# A nanobody against an ABM domain: reading the interface through its mutants

Covering a surface that mixes carboxylates with nonpolar side chains is a chemical balancing act. Burying the nonpolar groups is favorable, but any charge stripped of water along the way needs a new partner. This is the problem posed by a site, formed from strands and neighboring loops, on an ABM domain-containing protein from Alphaproteobacteria.

Target sequence: MIVRTWMAYAKPDNARAYRDHLTAHVIPKLQKLHGFEGLELCSAQRGDLVELLVISRWESMDAVKAFAGPKPERAVVEPGAQAVLEEFDDVVFHYEVALDAPGA

Starting nanobody (VHH): EVQLVESGGGVVQPGGSLRLSCAASGSTLKIRKAAWYRQAPGKQRELVALINAAGSTFSADSVKGRFTISRVNAKDTVYLQMNSLRPEDTALYYCYMFVFRGGSAKKYWGQGTLVTVSS

The two are predicted to dock like this:
Amino acid sequence: MIVRTWMAYAKPDNARAYRDHLTAHVIPKLQKLHGFEGLELCSAQRGDLVELLVISRWESMDAVKAFAGPKPERAVVEPGAQAVLEEFDDVVFHYEVALDAPGA
Amino acid sequence: EVQLVESGGGVVQPGGSLRLSCAASGSTLKIRKAAWYRQAPGKQRELVALINAAGSTFSADSVKGRFTISRVNAKDTVYLQMNSLRPEDTALYYCYMFVFRGGSAKKYWGQGTLVTVSS
């Protein structure tokens, strides 16, 4: 299992708009892809912006490449998402899950 | 007023090494992302390397294994270690920082430092 992480920043009102965009437009497309295992959107206040961490889980790097193309480290950011973000990473980071311990 | 100051550029032979540094004036910045870009004559500016707040790093395919971005904790300084330099690496190198200063998000670009790789 591969974890794909991406960081962005938005003004507080636009952080909500980003969540709405993700829910309405991005997640439904991802849920149709083979090997997509799920997504989490995390947030934290950082000064005058909300820091947004998107964590997606994938079966394999092949599944990621089928979504992201041959350069999977490059972020895939839709224009609607770009419109509500003050800053976002052009790159993403991938991790292989080395340990997955369930809660009690 | 914050300015990014790049240094370490110059003329070097193929196979040589340089270390670029980028320091922010004023010491109250919280760097969330720093990056090095380069622009060769007649080409578009391209991302060379990036480091995020967690310390994770990226290097572009053209420089992977040769260039490494780093930062010094508690300092407003970012470095680019450039090894095994090639003539194709000749470019103006720009530092970029996304920071919080006094609670406000700010974006800063350096003026650039020239790297020339020639025999």

Every structure here is predicted, and every effect reflects a model's score for the interface rather than a measurement. Numbering runs sequentially along each chain, without an antibody numbering scheme. Each mutant is made from, and compared with, the best design so far, called the parent. Changes are always in the nanobody, and the residues they contact belong to the target.

## CDR2 and CDR3 on the target's strands

The first mutant combines L50K, N52P and Y96N. In CDR2, L50 rests on target V91 and F93, while N52 grazes F93; in CDR3, Y96 hydrogen-bonds to target E87. The predicted effect is strongly negative. The model cannot place this mutant reliably, so its contacts are unknown. A lysine on a nonpolar patch is one plausible cost, but the three changes cannot be separated.

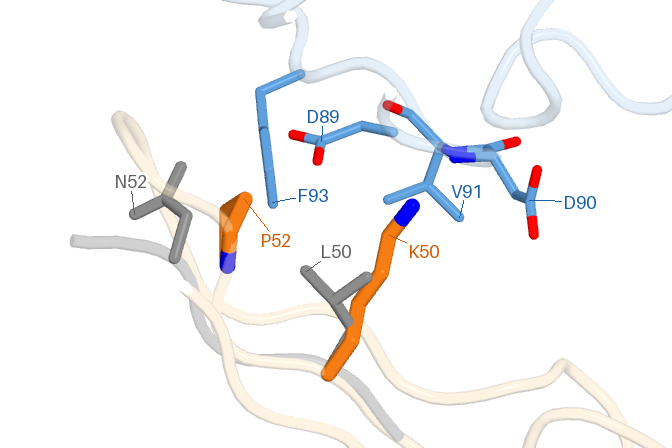
L50K and N52P are laid onto the parent's pose near target V91 and F93, with old side chains gray, new ones orange and target residues blue. Only one of the repeated predictions is pictured each time, with dashes for its possible hydrogen bonds; some don't hold up in repeat predictions, and the text doesn't count them.

F98Y, S104A and K107L all fall in CDR3. F98 lies against target Y9 and E87, and S104 brushes D48. K107 packs against E87, forms a salt bridge with it and hydrogen-bonds to the E86 backbone. This mutant is far inferior by the score, with no dependable pose. Leucine can make neither of the lysine's polar interactions, which may contribute.

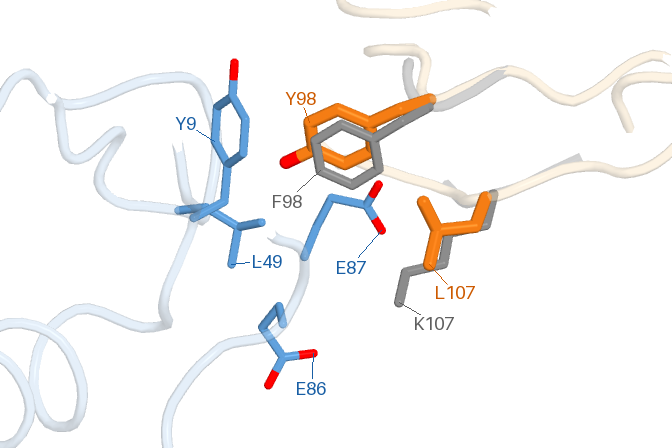
F98Y and K107L are overlaid on the parent's pose beside target Y9, E86 and E87.

F100W enlarges a CDR3 ring that sits among target Y9, R46, G47 and L49. The modelled interface deteriorates sharply. Tryptophan still reaches Y9, R46 and L49, losing only G47. So small a difference hardly explains the result, though the bulkier ring may fit this space poorly.

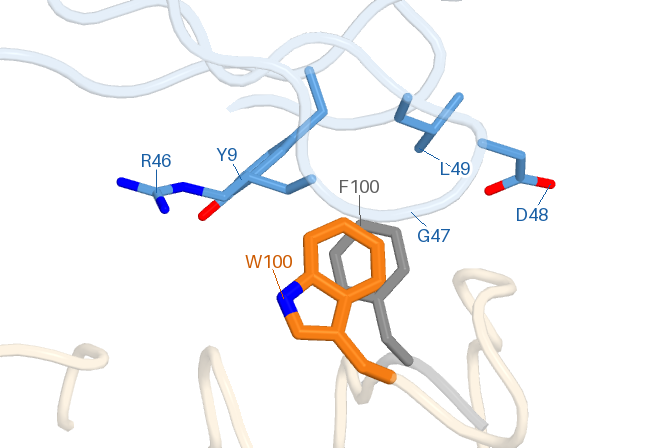
F100W is shown with target Y9, R46, G47 and L49.

## Around the target's E87

Y96A removes the tyrosine that hydrogen-bonds to target E87. The calculation heavily disfavors it and finds no convincing arrangement of the complex. Because the change stands alone, Y96 evidently matters, although its hydroxyl and its ring, which may support neighboring side chains, disappear together.

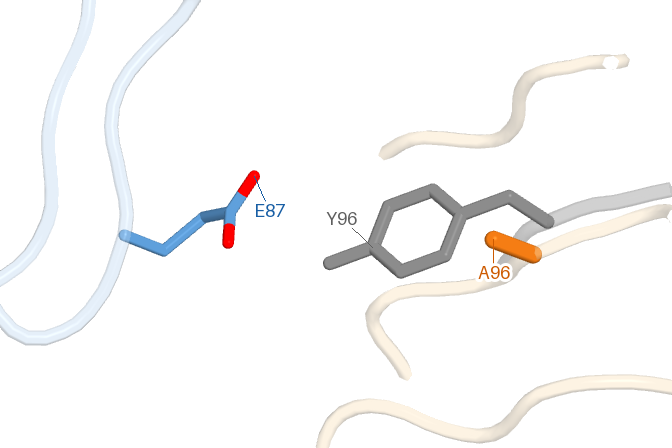
Y96A is shown beside target E87.

K33I replaces a CDR1 lysine that lies along target E87, forms salt bridges with E87 and D89, and hydrogen-bonds to the F88 backbone. Predicted affinity is much lower. Isoleucine touches both acids but makes none of the polar bonds. It probably shields the carboxylates from water while offering nothing in return.

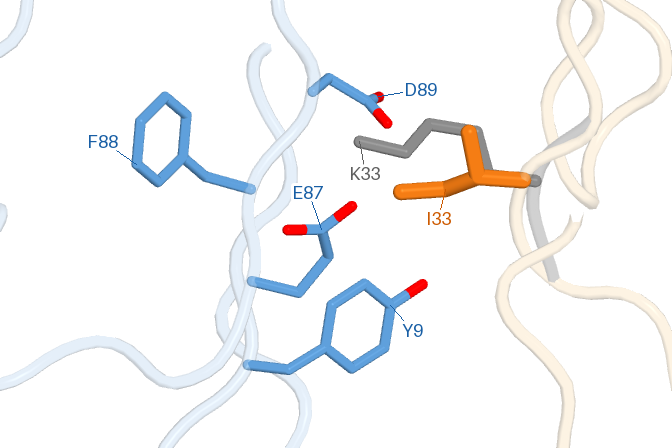
K33I is shown with target E87, F88 and D89.

## The aromatic contacts of CDR2 and CDR3

A53S, F58I and S104D come together. A53 has no steady contact and S104 only skims target D48, whereas F58 in CDR2 spreads across E73, R74, V91 and F93. The mutant is inferior by a wide margin, and its placement is uncertain. Losing the broad ring could be responsible, as could putting an acid near D48.

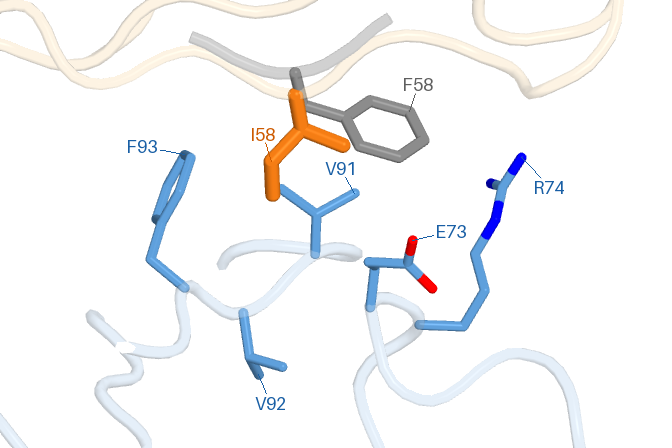
F58I is superimposed on the parent's pose near target E73, R74, V91 and F93.

In the mutant carrying S56K, F98D and F100Y, CDR2 gives up a serine that touches target F93 and hydrogen-bonds to Y95. CDR3 alters the rings against Y9 and E87 (F98) and against Y9, R46, G47 and L49 (F100). The predicted effect is large and negative, leaving no trustworthy pose. An aspartate beside target E87 is a likely liability, since like charges repel.

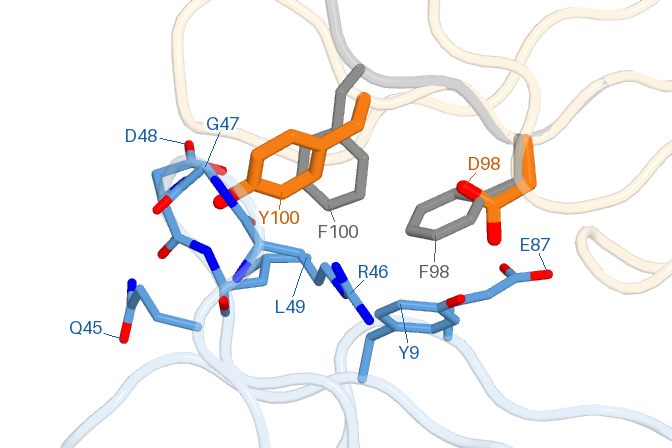
F100Y and F98D are laid onto the parent's pose near target Y9, R46, L49 and E87.

Y96F, F100Y and K107D alter two partners of target E87, along with the ring beside R46 and L49. The calculation strongly disfavors the combination and cannot settle on a binding mode. Removing a hydroxyl and reversing a charge would both be expected to leave E87 poorly matched, so this says little about F100Y itself.

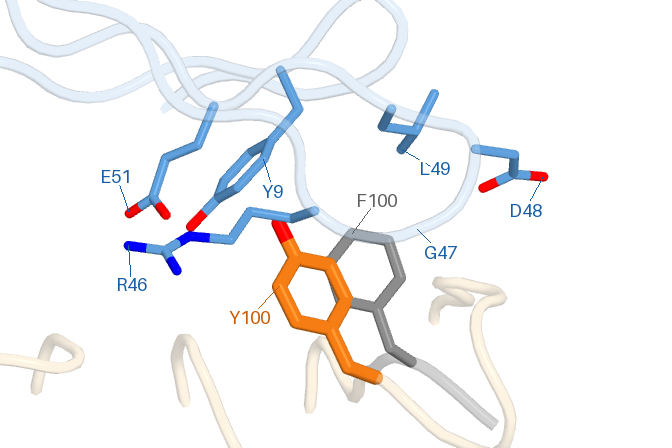
F100Y is shown with target Y9, R46, G47 and L49.

F58L, Y96F and A105V touch separate areas. F58 covers target V91, F93, E73 and R74; Y96 bonds to E87; and A105 rests on L49 while its backbone hydrogen-bonds to D48. Predicted affinity falls steeply, again without a reliable pose. Each change has a possible cost: a lost ring, a lost hydrogen bond or crowding by valine.

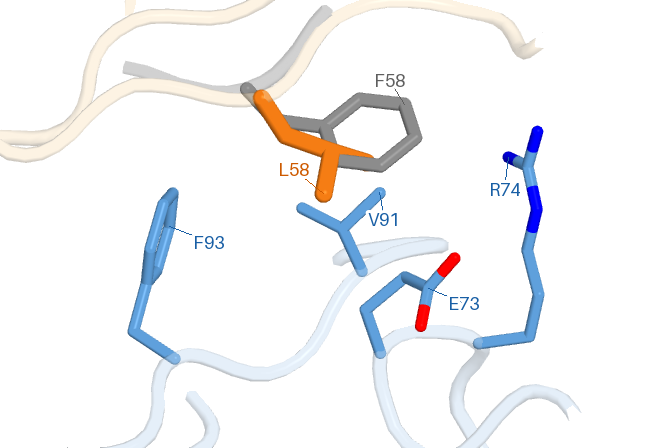
F58L is shown near target E73, R74, V91 and F93.

## CDR2 and its neighbors near the target's M7

A54L lengthens a CDR2 residue that has no consistent contact with the target. The modelled interface improves, and this mutant becomes the parent. L54 now lies against target M7, and neighboring A53 does too, while K107 loses its packing against E87. Methionine is a flexible, nonpolar partner for leucine, so the gain probably comes from burying more hydrophobic surface.

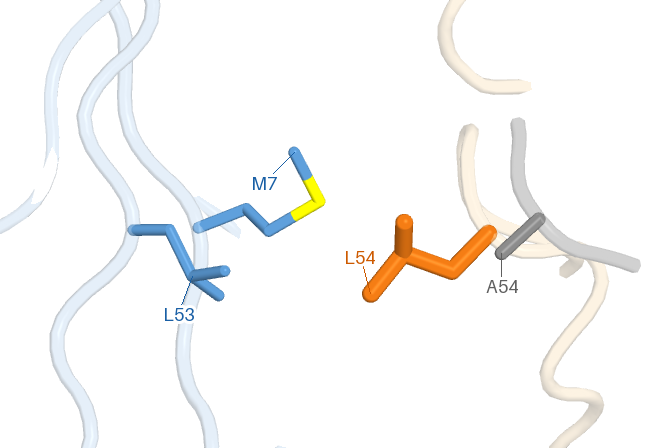
A54L is shown with target M7 and L53.

K33R, N52I and F100K are made on this parent. K33 bridges target E87 and D89 and bonds to the F88 backbone, N52 lightly touches M7, D89 and F93, and F100 contacts Y9, R46, G47 and L49. The result is far inferior by the score, with no credible pose. Arginine preserves the charge at 33, but lysine at 100 might be repelled by target R46; no single cause is established.

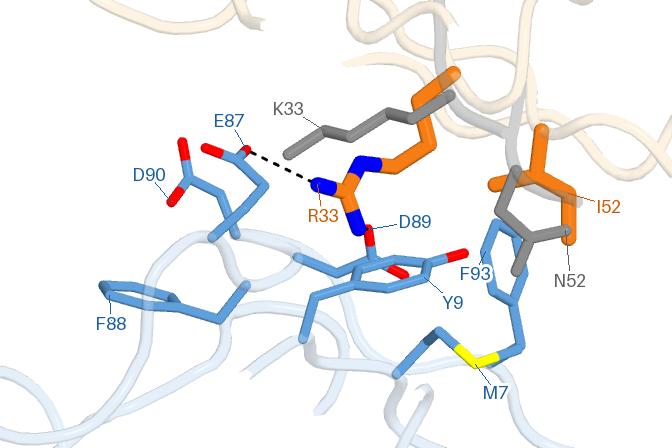
K33R and N52I are shown near target M7, E87, D89 and F93.

R32L, K33I and F98I put aliphatic side chains at three contacts. R32 in CDR1 pairs with target E51 and lies against the like-charged R46, K33 pairs with E87 and D89, and F98 covers Y9 and E87. The modelled interface deteriorates greatly, and the docking becomes uncertain. K33I is already costly alone, so the other two changes cannot be judged.

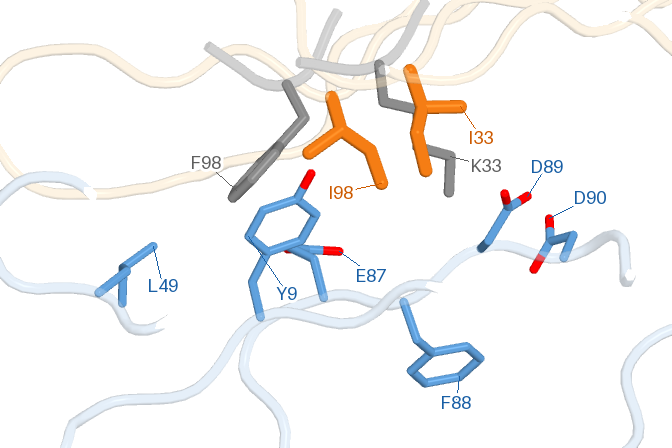
K33I and F98I are shown with target Y9, E87 and D89.

## The target's F93 patch and D48 loop

S56N, T57E and G103D act on both regions. S56 touches target F93 and hydrogen-bonds to Y95, T57 grazes F93, and G103 makes a backbone-to-backbone hydrogen bond with D48. The calculation favors this mutant, and all three changes are carried forward. N56 and E57 keep the earlier contacts, D103 retains the backbone bond and adds contact with G47, and F100 loses Y9. The added packing may help, but the contacts do not show which change is responsible.

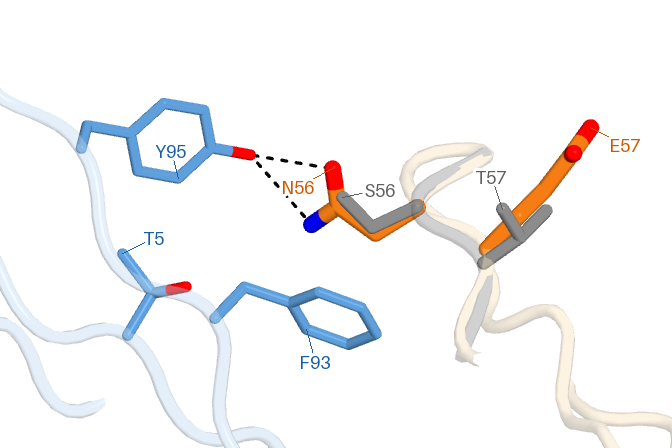
S56N and T57E are shown with target T5, F93 and Y95.

F58Q puts an amide in place of the ring, which in this parent rests on target V91 and F93. Predicted affinity is lower. Q58 touches E73 and F93 but leaves V91. Elsewhere, K33 loses its salt bridge to D89, while R32 gains packing against R46 and L50 against D89. A polar side chain probably covers this nonpolar patch less well.

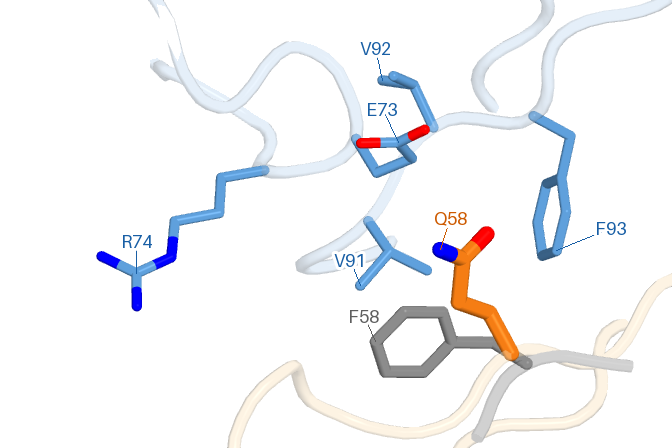
F58Q is shown with target E73, V91 and F93.

T28I and R101I alter CDR1 and CDR3 residues without steady contacts, and the accompanying D103P replaces the aspartate against target G47 and D48. The score is essentially unchanged, so the parent stays. Neither isoleucine engages the target, R32 gains contact with R46, and proline keeps both the G47 packing and the D48 backbone bond. This suggests that position 103 does not need its charge.

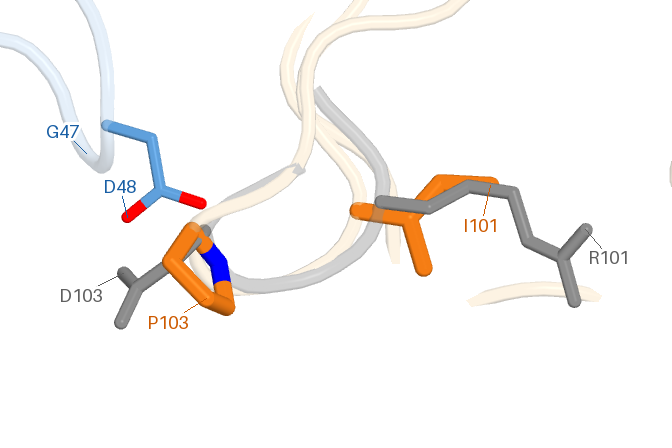
D103P and R101I are shown with target G47 and D48.

L29V, F58Y and K106Y pair two changes at noncontacting CDR1 and CDR3 positions with a new hydroxyl on the ring over target V91 and F93. The predicted effect is positive, making this the new parent. Y58 keeps both contacts, and V29 and Y106 make no steady ones. F100 loses G47, and D103 now sits near the like charge of D48. These contacts do not explain the gain, though they show that tyrosine is accommodated at 58.

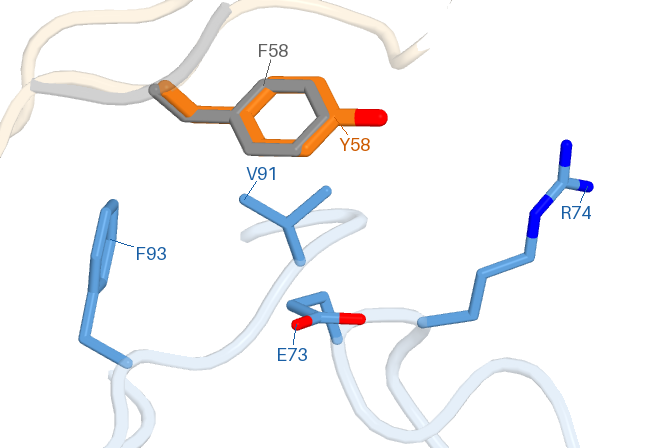
F58Y is shown with target E73, R74, V91 and F93.

## The rings at positions 58, 98 and 100

F98I, D103S and S104D alter the ring on target Y9 and E87, the residue against G47 and D48, and a serine that skims D48. Predicted affinity drops substantially. I98 keeps only Y9, S103 loses the D48 backbone bond, and D104 touches G47. Nanobody F100 and A105 both leave L49, and K33 loses its bond to F88. New links from A105 to the R46 backbone and from K107 to E86 apparently cannot compensate for what looks like a shifted CDR3.

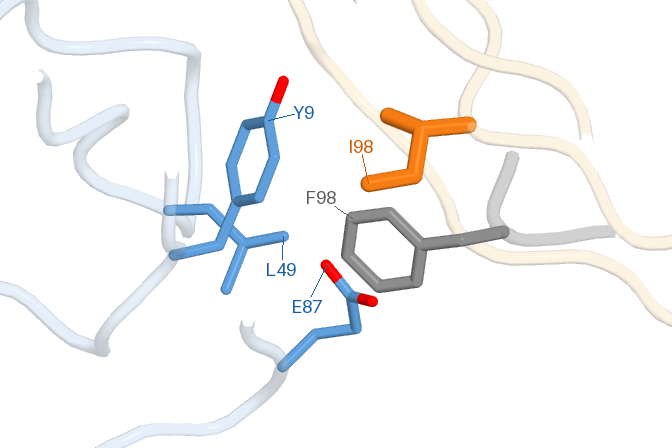
F98I is shown with target Y9, L49 and E87.

Y58W, F98I and F100L change the rings against target V91 and F93, Y9 and E87, and R46 and L49, respectively. This mutant is strongly disfavored by the calculation. W58 and I98 retain those partners, but L100 keeps only R46. K33 loses its E87 packing and F88 bond, and N52 loses a hydrogen bond to D89. Nanobody L47 meets D90, A105 bonds to the R46 backbone, and nanobody D61 approaches the like-charged E73. Such scattered differences suggest that the whole nanobody sits differently.

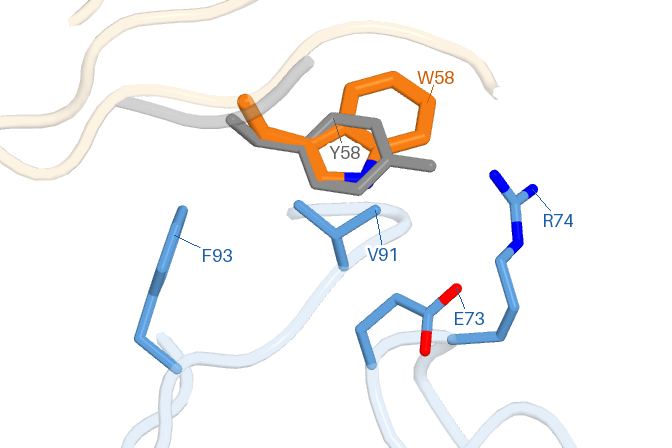
Y58W is shown with target E73, R74, V91 and F93.

L54F, Y58S and F100N replace the side chains covering target M7, the V91 and F93 pair, and the R46 and L49 pair. The mutant is much inferior by the score. F54 and S58 keep their partners, while N100 trades its packing for a hydrogen bond to the R46 backbone, and F98 reaches L49. R32 loses its E51 salt bridge, A53 leaves M7 and D103 leaves G47. Replacing two rings with small polar groups probably sacrifices considerable buried surface.

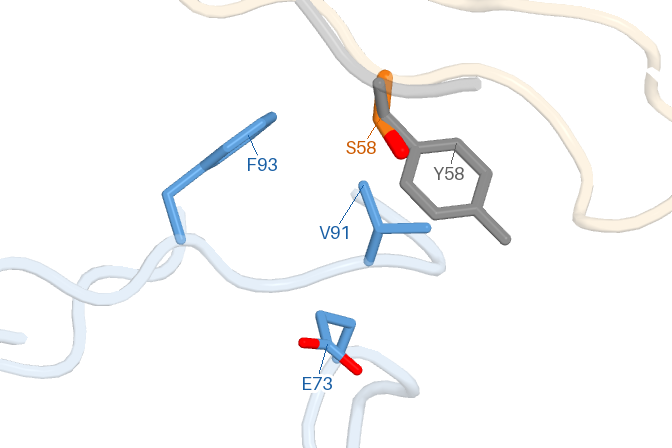
Y58S is shown with target E73, V91 and F93.

## What this target wants

The best design carries L29V, A54L, S56N, T57E, F58Y, G103D and K106Y. It is far superior to the start by the score, and its interface is predicted with confidence.

Final sequence: EVQLVESGGGVVQPGGSLRLSCAASGSTVKIRKAAWYRQAPGKQRELVALINALGNEYSADSVKGRFTISRVNAKDTVYLQMNSLRPEDTALYYCYMFVFRGDSAYKYWGQGTLVTVSS

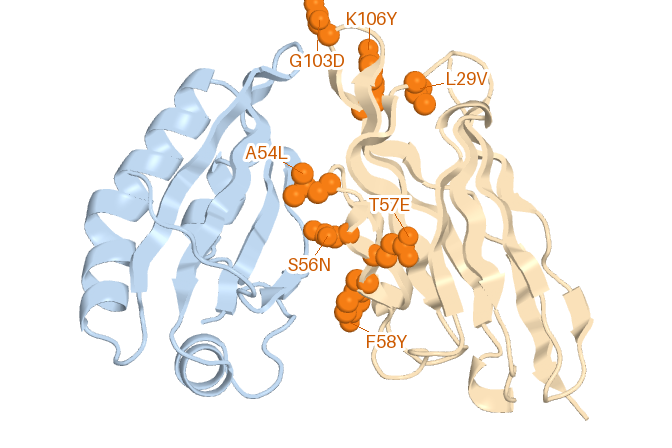
The final complex is shown with the target pale blue, the nanobody pale orange and the side chains that differ from the start as orange spheres.

The predictions favor positive charges and hydrogen-bond donors facing the target's acids. Nanobody K33 serves E87 and D89, and Y96 bonds to E87; single changes support both. K107 at E87, R32 at E51 and N52 at D89 fit the same pattern, although none is changed alone.

Nonpolar areas favor well-fitted cover: leucine at nanobody position 54 for target M7, L50 for V91, and phenylalanine or tyrosine at 58 for V91 and F93. In CDR3, the favored designs keep F98 against Y9 and E87, and F100 against R46 and L49. There is more latitude at the edges, where serine or asparagine at 56 bonds to Y95, and glycine, aspartate or proline at 103 maintains the backbone bond to D48.

The calculations argue against replacing K33 with a nonpolar residue, truncating Y96, enlarging F100 to tryptophan or swapping the ring at 58 for a polar amide. Less directly, they warn against placing acids beside target E87. They favor keeping the charge network intact while extending hydrophobic contact toward target M7.